The target was a NadR/Ttd14 AAA domain-containing protein from Actinomycetota.

Target sequence: MSLDALLDPNTPPRRYVVTGGPSAGKEGVLTELHTRGIPATEGEPAREIYRKHRDRLGRHLQVGDRRSYSRDVLEAFIAEYSDHKFGLRFYNRGIPDGYGWDAFFGLGPYPELEEAARIYRYEAVFVLDPLDDFNSEDDLVWAKEREIRRVHELIIQGYYNAGYRPIFVPADESGRRVDFMIAQLPVPTT

Starting binder sequence: GKRKVLGMDWEDLDFSEQLYFLGKAIELAENKKDSMSDSEKDFVEAILENLDDEEDKKYLENLLK

This is the structural model for those sequences.
Amino acid sequence: MSLDALLDPNTPPRRYVVTGGPSAGKEGVLTELHTRGIPATEGEPAREIYRKHRDRLGRHLQVGDRRSYSRDVLEAFIAEYSDHKFGLRFYNRGIPDGYGWDAFFGLGPYPELEEAARIYRYEAVFVLDPLDDFNSEDDLVWAKEREIRRVHELIIQGYYNAGYRPIFVPADESGRRVDFMIAQLPVPTT
Amino acid sequence: GKRKVLGMDWEDLDFSEQLYFLGKAIELAENKKDSMSDSEKDFVEAILENLDDEEDKKYLENLLK
Repeated sequence: MSLDALLDPNTPPRRYVVTGGPSAGKEGVLTELHTRGIPATEGEPAREIYRKHRDRLGRHLQVGDRRSYSRDVLEAFIAEYSDHKFGLRFYNRGIPDGYGWDAFFGLGPYPELEEAARIYRYEAVFVLDPLDDFNSEDDLVWAKEREIRRVHELIIQGYYNAGYRPIFVPADESGRRVDFMIAQLPVPTT
Repeated sequence: GKRKVLGMDWEDLDFSEQLYFLGKAIELAENKKDSMSDSEKDFVEAILENLDDEEDKKYLENLLK
């Protein structure tokens, strides 16, 4: 399939999520998509939302503050979803990522997230497998690696809970990962 | 980036991941400031070196005195 056929803007919106935990190499994949001229989310609205909450609170977010933050992040993801009207786009994380992050902090789902996950559907979800199998004897490194893997797994569980069967992208250099992802896309037919 | 965080370049983490690690560093500073292991101190120092936001940096520094 040629790049021109893939990017045809005269098609209904086709939305694809790129996600994973730390060490999955997501930024490299997003950069490669951008370099190829393939539409992908570049910004991170969660950063400005965090700063707004931090400034209002006068302190760093604690677990008790997380629900209010998560609702604002959800609204930003809905806005990004809704702003895309035609053609193909990759998203830097998706609405169901919220299940994973909230669960990691000990929070259950909430009605607005569950409703949004049902309404705002993505065509497919790409989960990037971790790039490195970190094998260190350092106690702290082992503990942090286990937590990193837990975040990754909770994100995957969130997508299963939202009714997706993710496509797992094998560890590889970013160019070959994007080639793999493009090969999984359906050929446009109408 | 400067100093790796748990073997990762800070720039390779998205904001949600950076926020998670900042939260862990803050937890250490609040709960174990005087009893951090060398590895925990190294982690907190790596976070401080990589933080771009001056308010987050000052907040963490103040916890460590």

All structures and binding changes described here were computational predictions, not experimental observations.

In step 1, predicted binding strength for the D14S and K24Y variant seemed level with the incumbent, the starting design. The binder's loop residue D14 had formed salt bridges with the target's K26 and R93, while lying near the like charges of E27 and E44. Serine kept only a hydrogen bond to R93. In helix 1, Y24 rested against the target's K144, giving up lysine's salt bridge to target E147. Lost attraction and relieved repulsion may have cancelled, and neither substitution was kept.

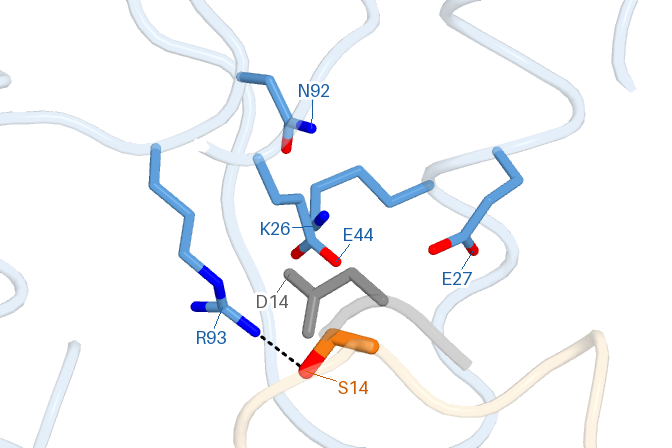
D14S beside target K26, E27, E44 and R93, with the old side chain gray, the new one orange and target residues blue. These views use one predicted model apiece and draw its polar contacts as dashes; some don't hold up in repeat predictions, and the text doesn't count them.

In step 2, bearing the D56H substitution, the binder was predicted to bind far less strongly. From helix 3, D56 had hydrogen-bonded to and packed against the target's Y50, and paired with its R54. The variant could not be placed reliably on the target, plausibly because the larger, mostly neutral histidine could not replace that carboxylate.

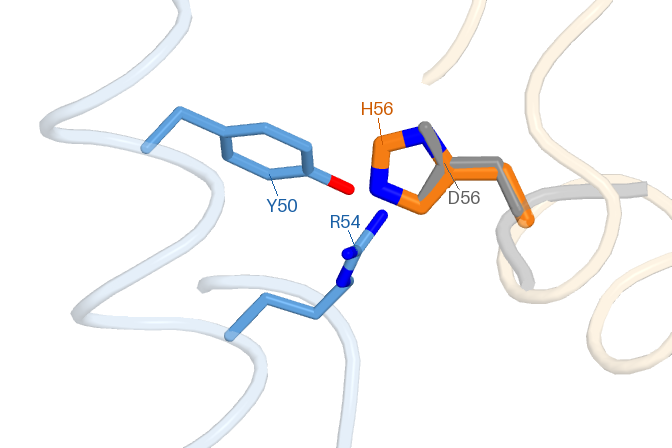
D56H laid onto the earlier design's pose, with target Y50 and R54.

Step 3 tested E17D, which did essentially nothing to predicted binding. The shorter helix 1 side chain lost touch with the target's W101, stayed against its P22 and R93, and took over the salt bridge to target K26 from the binder's D14. Charge pairing seemed redistributed rather than increased, and the incumbent stood.

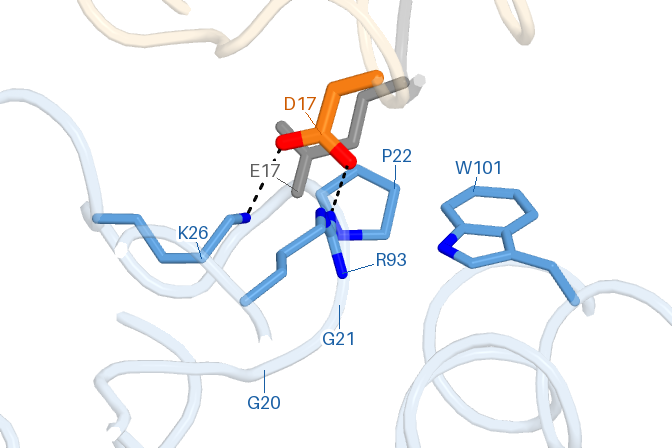
E17D among target P22, K26, R93 and W101.

In step 4, F15M with Y20F, both in helix 1, appeared in the model to leave the binder no better or worse. M15 kept the backbone hydrogen bond to the target's E44 and the packing on A46, R47 and Y50, though it no longer packed against E44. F20 lost tyrosine's hydrogen bond to target E147, but added packing on P22, E147 and I148 to that on W101 and F104. Wider packing may have offset the losses, and the pair was set aside.

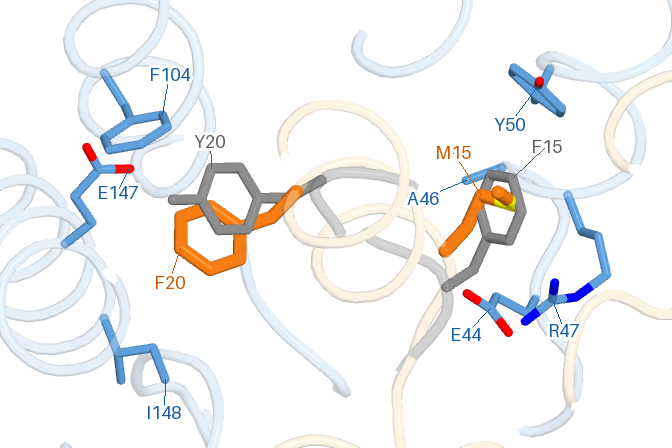
F15M and Y20F with target E44, A46, R47, Y50, F104, E147 and I148.

In step 5, computed binding strength for the K24R variant matched the incumbent's. Arginine preserved the salt bridge to the target's E147 and no longer lay close to its K144. Either basic side chain seemed adequate, and lysine stayed.

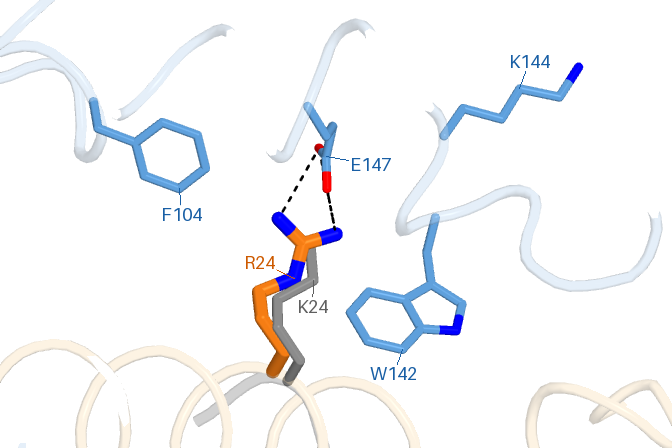
K24R near target K144 and E147.

In step 6, carrying F15Q and S39Y, the binder was expected to bind less strongly. Q15 kept the backbone bond to the target's E44 and added hydrogen bonds to the backbone of A46 and R47, but lost phenylalanine's packing on A46 and Y50. In helix 2, S39 had only grazed the target, whereas Y39 lay against its D139 and L140. Since methionine had been tolerated at 15, lost hydrophobic contact was a plausible cause, though S39Y could not be excluded.

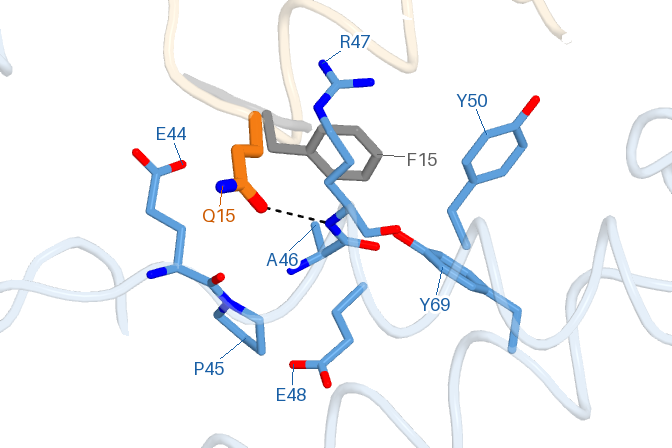
F15Q with target E44, A46, R47 and Y50.

Step 7 looked at L6Y, and the prediction was no real change in binding. Leucine and tyrosine both leaned on the target's K144 from a binder loop, so the ring apparently added nothing useful.

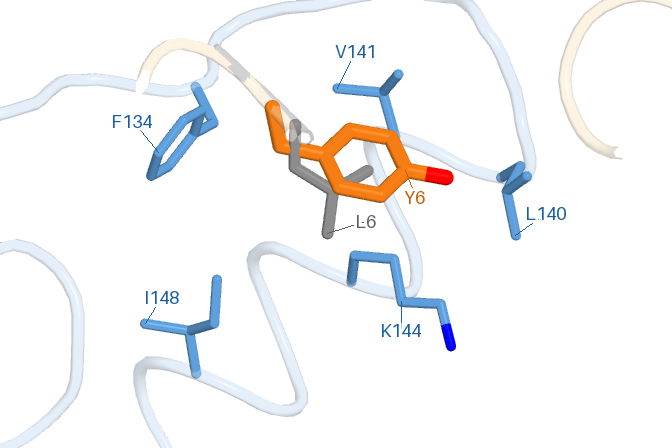
L6Y beside target L140, V141 and K144.

In step 8, I26P appeared to leave the modelled binder far worse at binding. The binder's I26 had packed against the target's H60, and proline made no lasting contact. Proline also lacks the backbone NH that a helix needs beyond its first turn, so distortion of helix 1 may have compounded the loss.

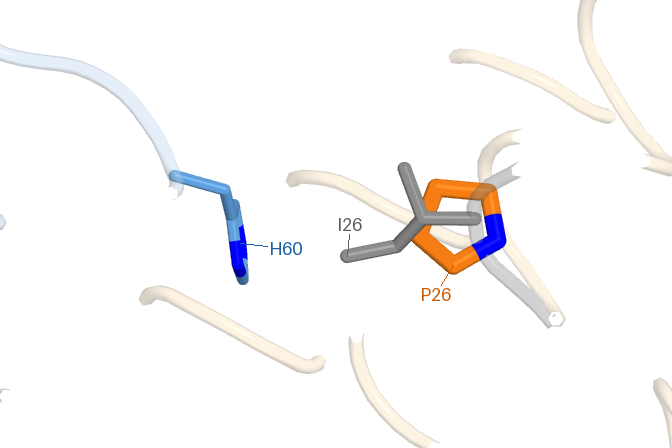
I26P opposite target H60.

In step 9, predicted binding strength for the D14P and L19M variant seemed far lower than for the incumbent, and no dependable bound structure emerged. Proline removed the charge that had paired with the target's K26 and R93, while methionine replaced a helix 1 leucine lying against target Y50 and Y69. Serine at 14 had been tolerated, so charge loss alone was an unlikely explanation. A constrained loop or a poor fit at 19 could each have been responsible.

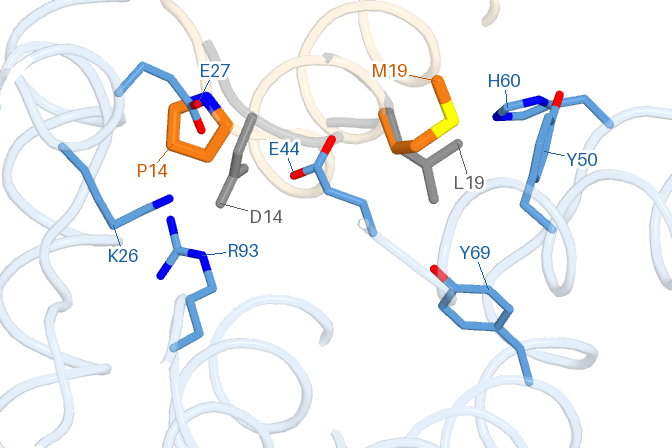
D14P and L19M laid onto the earlier design's pose, with target K26, R93, Y50 and Y69.

In step 10, with D53Y and D56F, the binder was predicted to bind far less strongly, and its position on the target became uncertain. D53, in the loop before helix 3, had formed salt bridges with the target's R51 and R54, and D56 had engaged Y50 and R54. Uncharged rings presumably suited this basic patch poorly. Replacing D56 alone had already been costly, so the share due to D53Y was unknown.

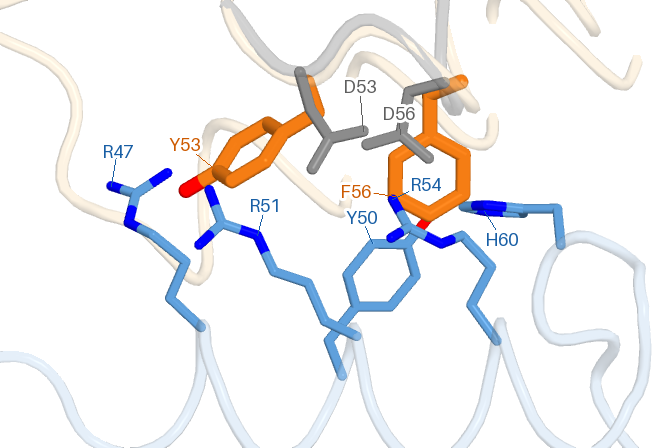
D53Y and D56F laid onto the earlier design's pose, with target Y50, R51 and R54.

Step 11 tried L22P, which greatly reduced predicted binding. The binder's L22 had rested on the target's H60, and the variant yielded no trustworthy complex. As at position 26, proline probably both removed a hydrophobic contact and disrupted helix 1.

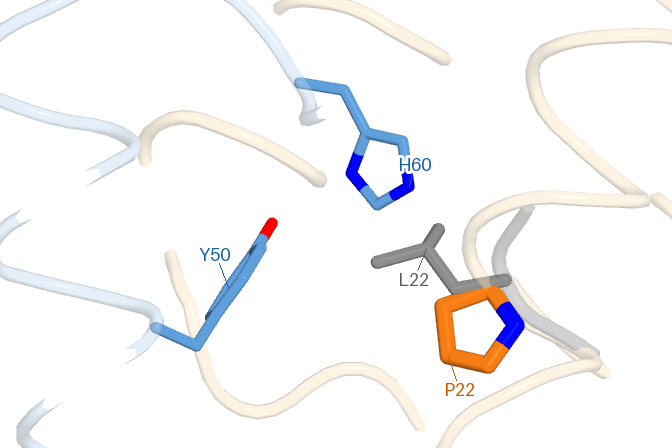
L22P laid onto the earlier design's pose, with target Y50 and H60.

In step 12, Q18E appeared in the model to leave binding about where it was. A hydrogen bond from helix 1 to the target's R47 became a salt bridge, whose extra attraction may have been offset by the cost of stripping water from the charges. The starting design remained the incumbent.

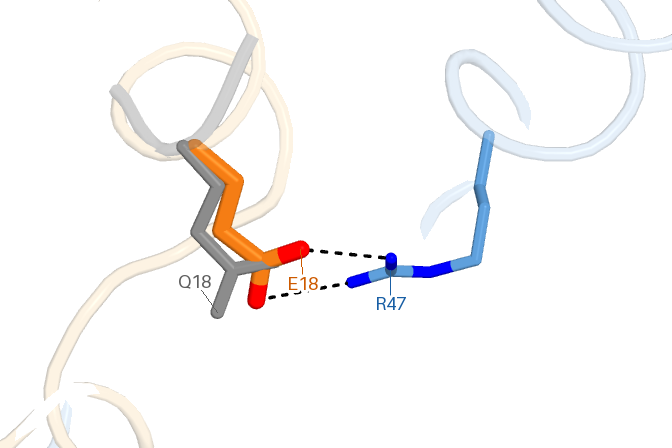
Q18E facing target R47.

In step 13, predicted binding strength for the S16P variant seemed higher than for the incumbent. Serine and proline both packed on the target's W101. Elsewhere, the binder's L6 reached target L140, and its K24 was no longer close to target K144. Position 16 lay in the first turn of helix 1, where proline needs no backbone NH and may have steadied the helix while presenting a nonpolar ring to the tryptophan. This variant became the incumbent.

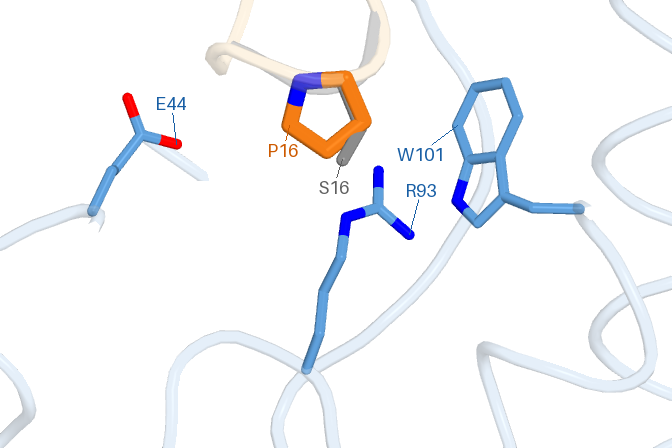
S16P with target E44, R93 and W101.

In step 14, bearing D14E and E17Y, the binder was expected to bind less strongly than the S16P incumbent. E14 kept the salt bridges to the target's K26 and R93. Y17 added packing on target F104, I148 and V151 and a hydrogen bond to the I148 backbone, but gave up the salt bridge to R93. The binder's K24 also lost its pairing with target E147. The added packing may not have repaid these losses, although neither substitution was tested alone.

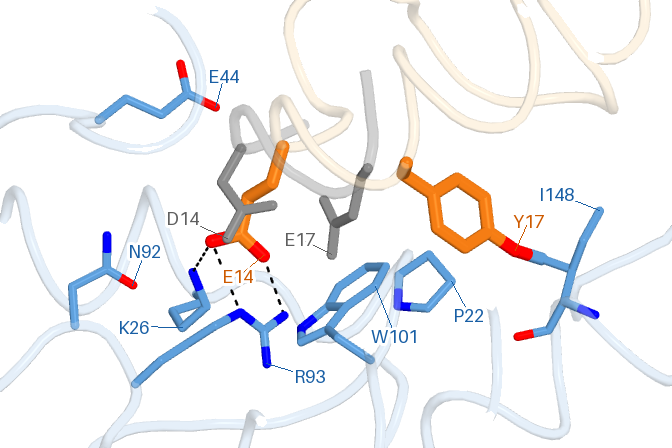
D14E and E17Y with target P22, K26, R93, W101 and I148.

Step 15 combined P16Y and F21Y, and predicted binding fell. Y16 touched the target's A46 and R93 as well as W101, and Y21 packed on target I148 as phenylalanine had. The contacts did not explain the decline. Losing proline's rigidity or placing a hydroxyl in nonpolar surroundings might have, and both substitutions were dropped.

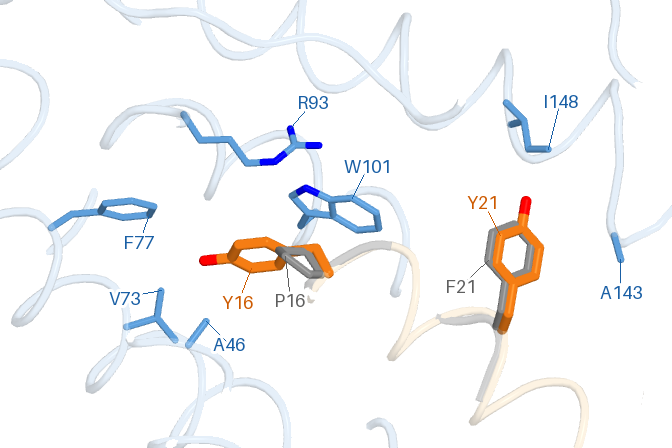
P16Y and F21Y with target A46, R93, W101 and I148.

In step 16, E17D with Y20F appeared to leave the modelled binder better at binding. D17 again left the target's W101 and paired with both K26 and R93, while the binder's D14 exchanged its K26 bridge for a hydrogen bond to target N92. F20 gave up the hydrogen bond to target E147 and extended its packing from F104 and E147 to P22, W101 and V151. Each substitution had appeared in an earlier neutral step, so the gain may have depended on their combination or on the binder's P16. Both were kept.

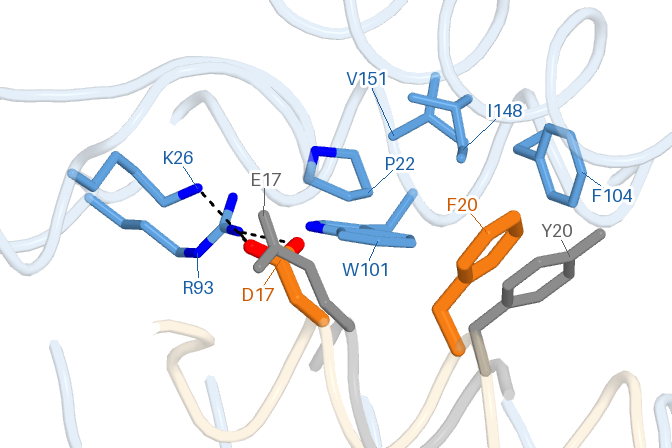
E17D and Y20F with target P22, K26, R93, W101, F104 and V151.

The best design overall carried S16P, E17D and Y20F. It was predicted to bind far more strongly than the starting design, with a confidently modelled interface.

Final binder sequence: GKRKVLGMDWEDLDFPDQLFFLGKAIELAENKKDSMSDSEKDFVEAILENLDDEEDKKYLENLLK

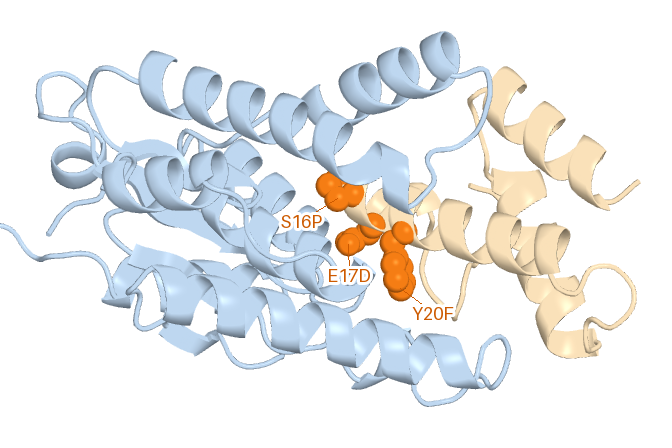
The whole final complex, with the target pale blue, the binder pale orange and the side chains that differ from the start as orange spheres.

The predictions favored a binder whose interface was carried by helix 1, with acidic support from around the start of helix 3. On helix 1, they favored proline at 16 against the target's W101, and aspartate at 17 for target K26 and R93 together with phenylalanine at 20 in the largely nonpolar patch of P22, W101, F104 and V151. Hydrophobic side chains were retained at 15 and 19 by the target's Y50, at 21 by its I148, and at 22 and 26 by its H60. The target's Y50, R51 and R54 appeared to want acidic partners, most clearly aspartate at binder position 56, with D53 alongside.

Binder positions 6, 18 and 24 tolerated the alternatives tried. The clearest things to avoid were proline inside helix 1 and a ring in place of D56. Proline at 14, methionine at 19, glutamine at 15 and tyrosine at 16 or 17 were suspect, but only as members of pairs. Extra contacts from a larger side chain were no guarantee of stronger predicted binding.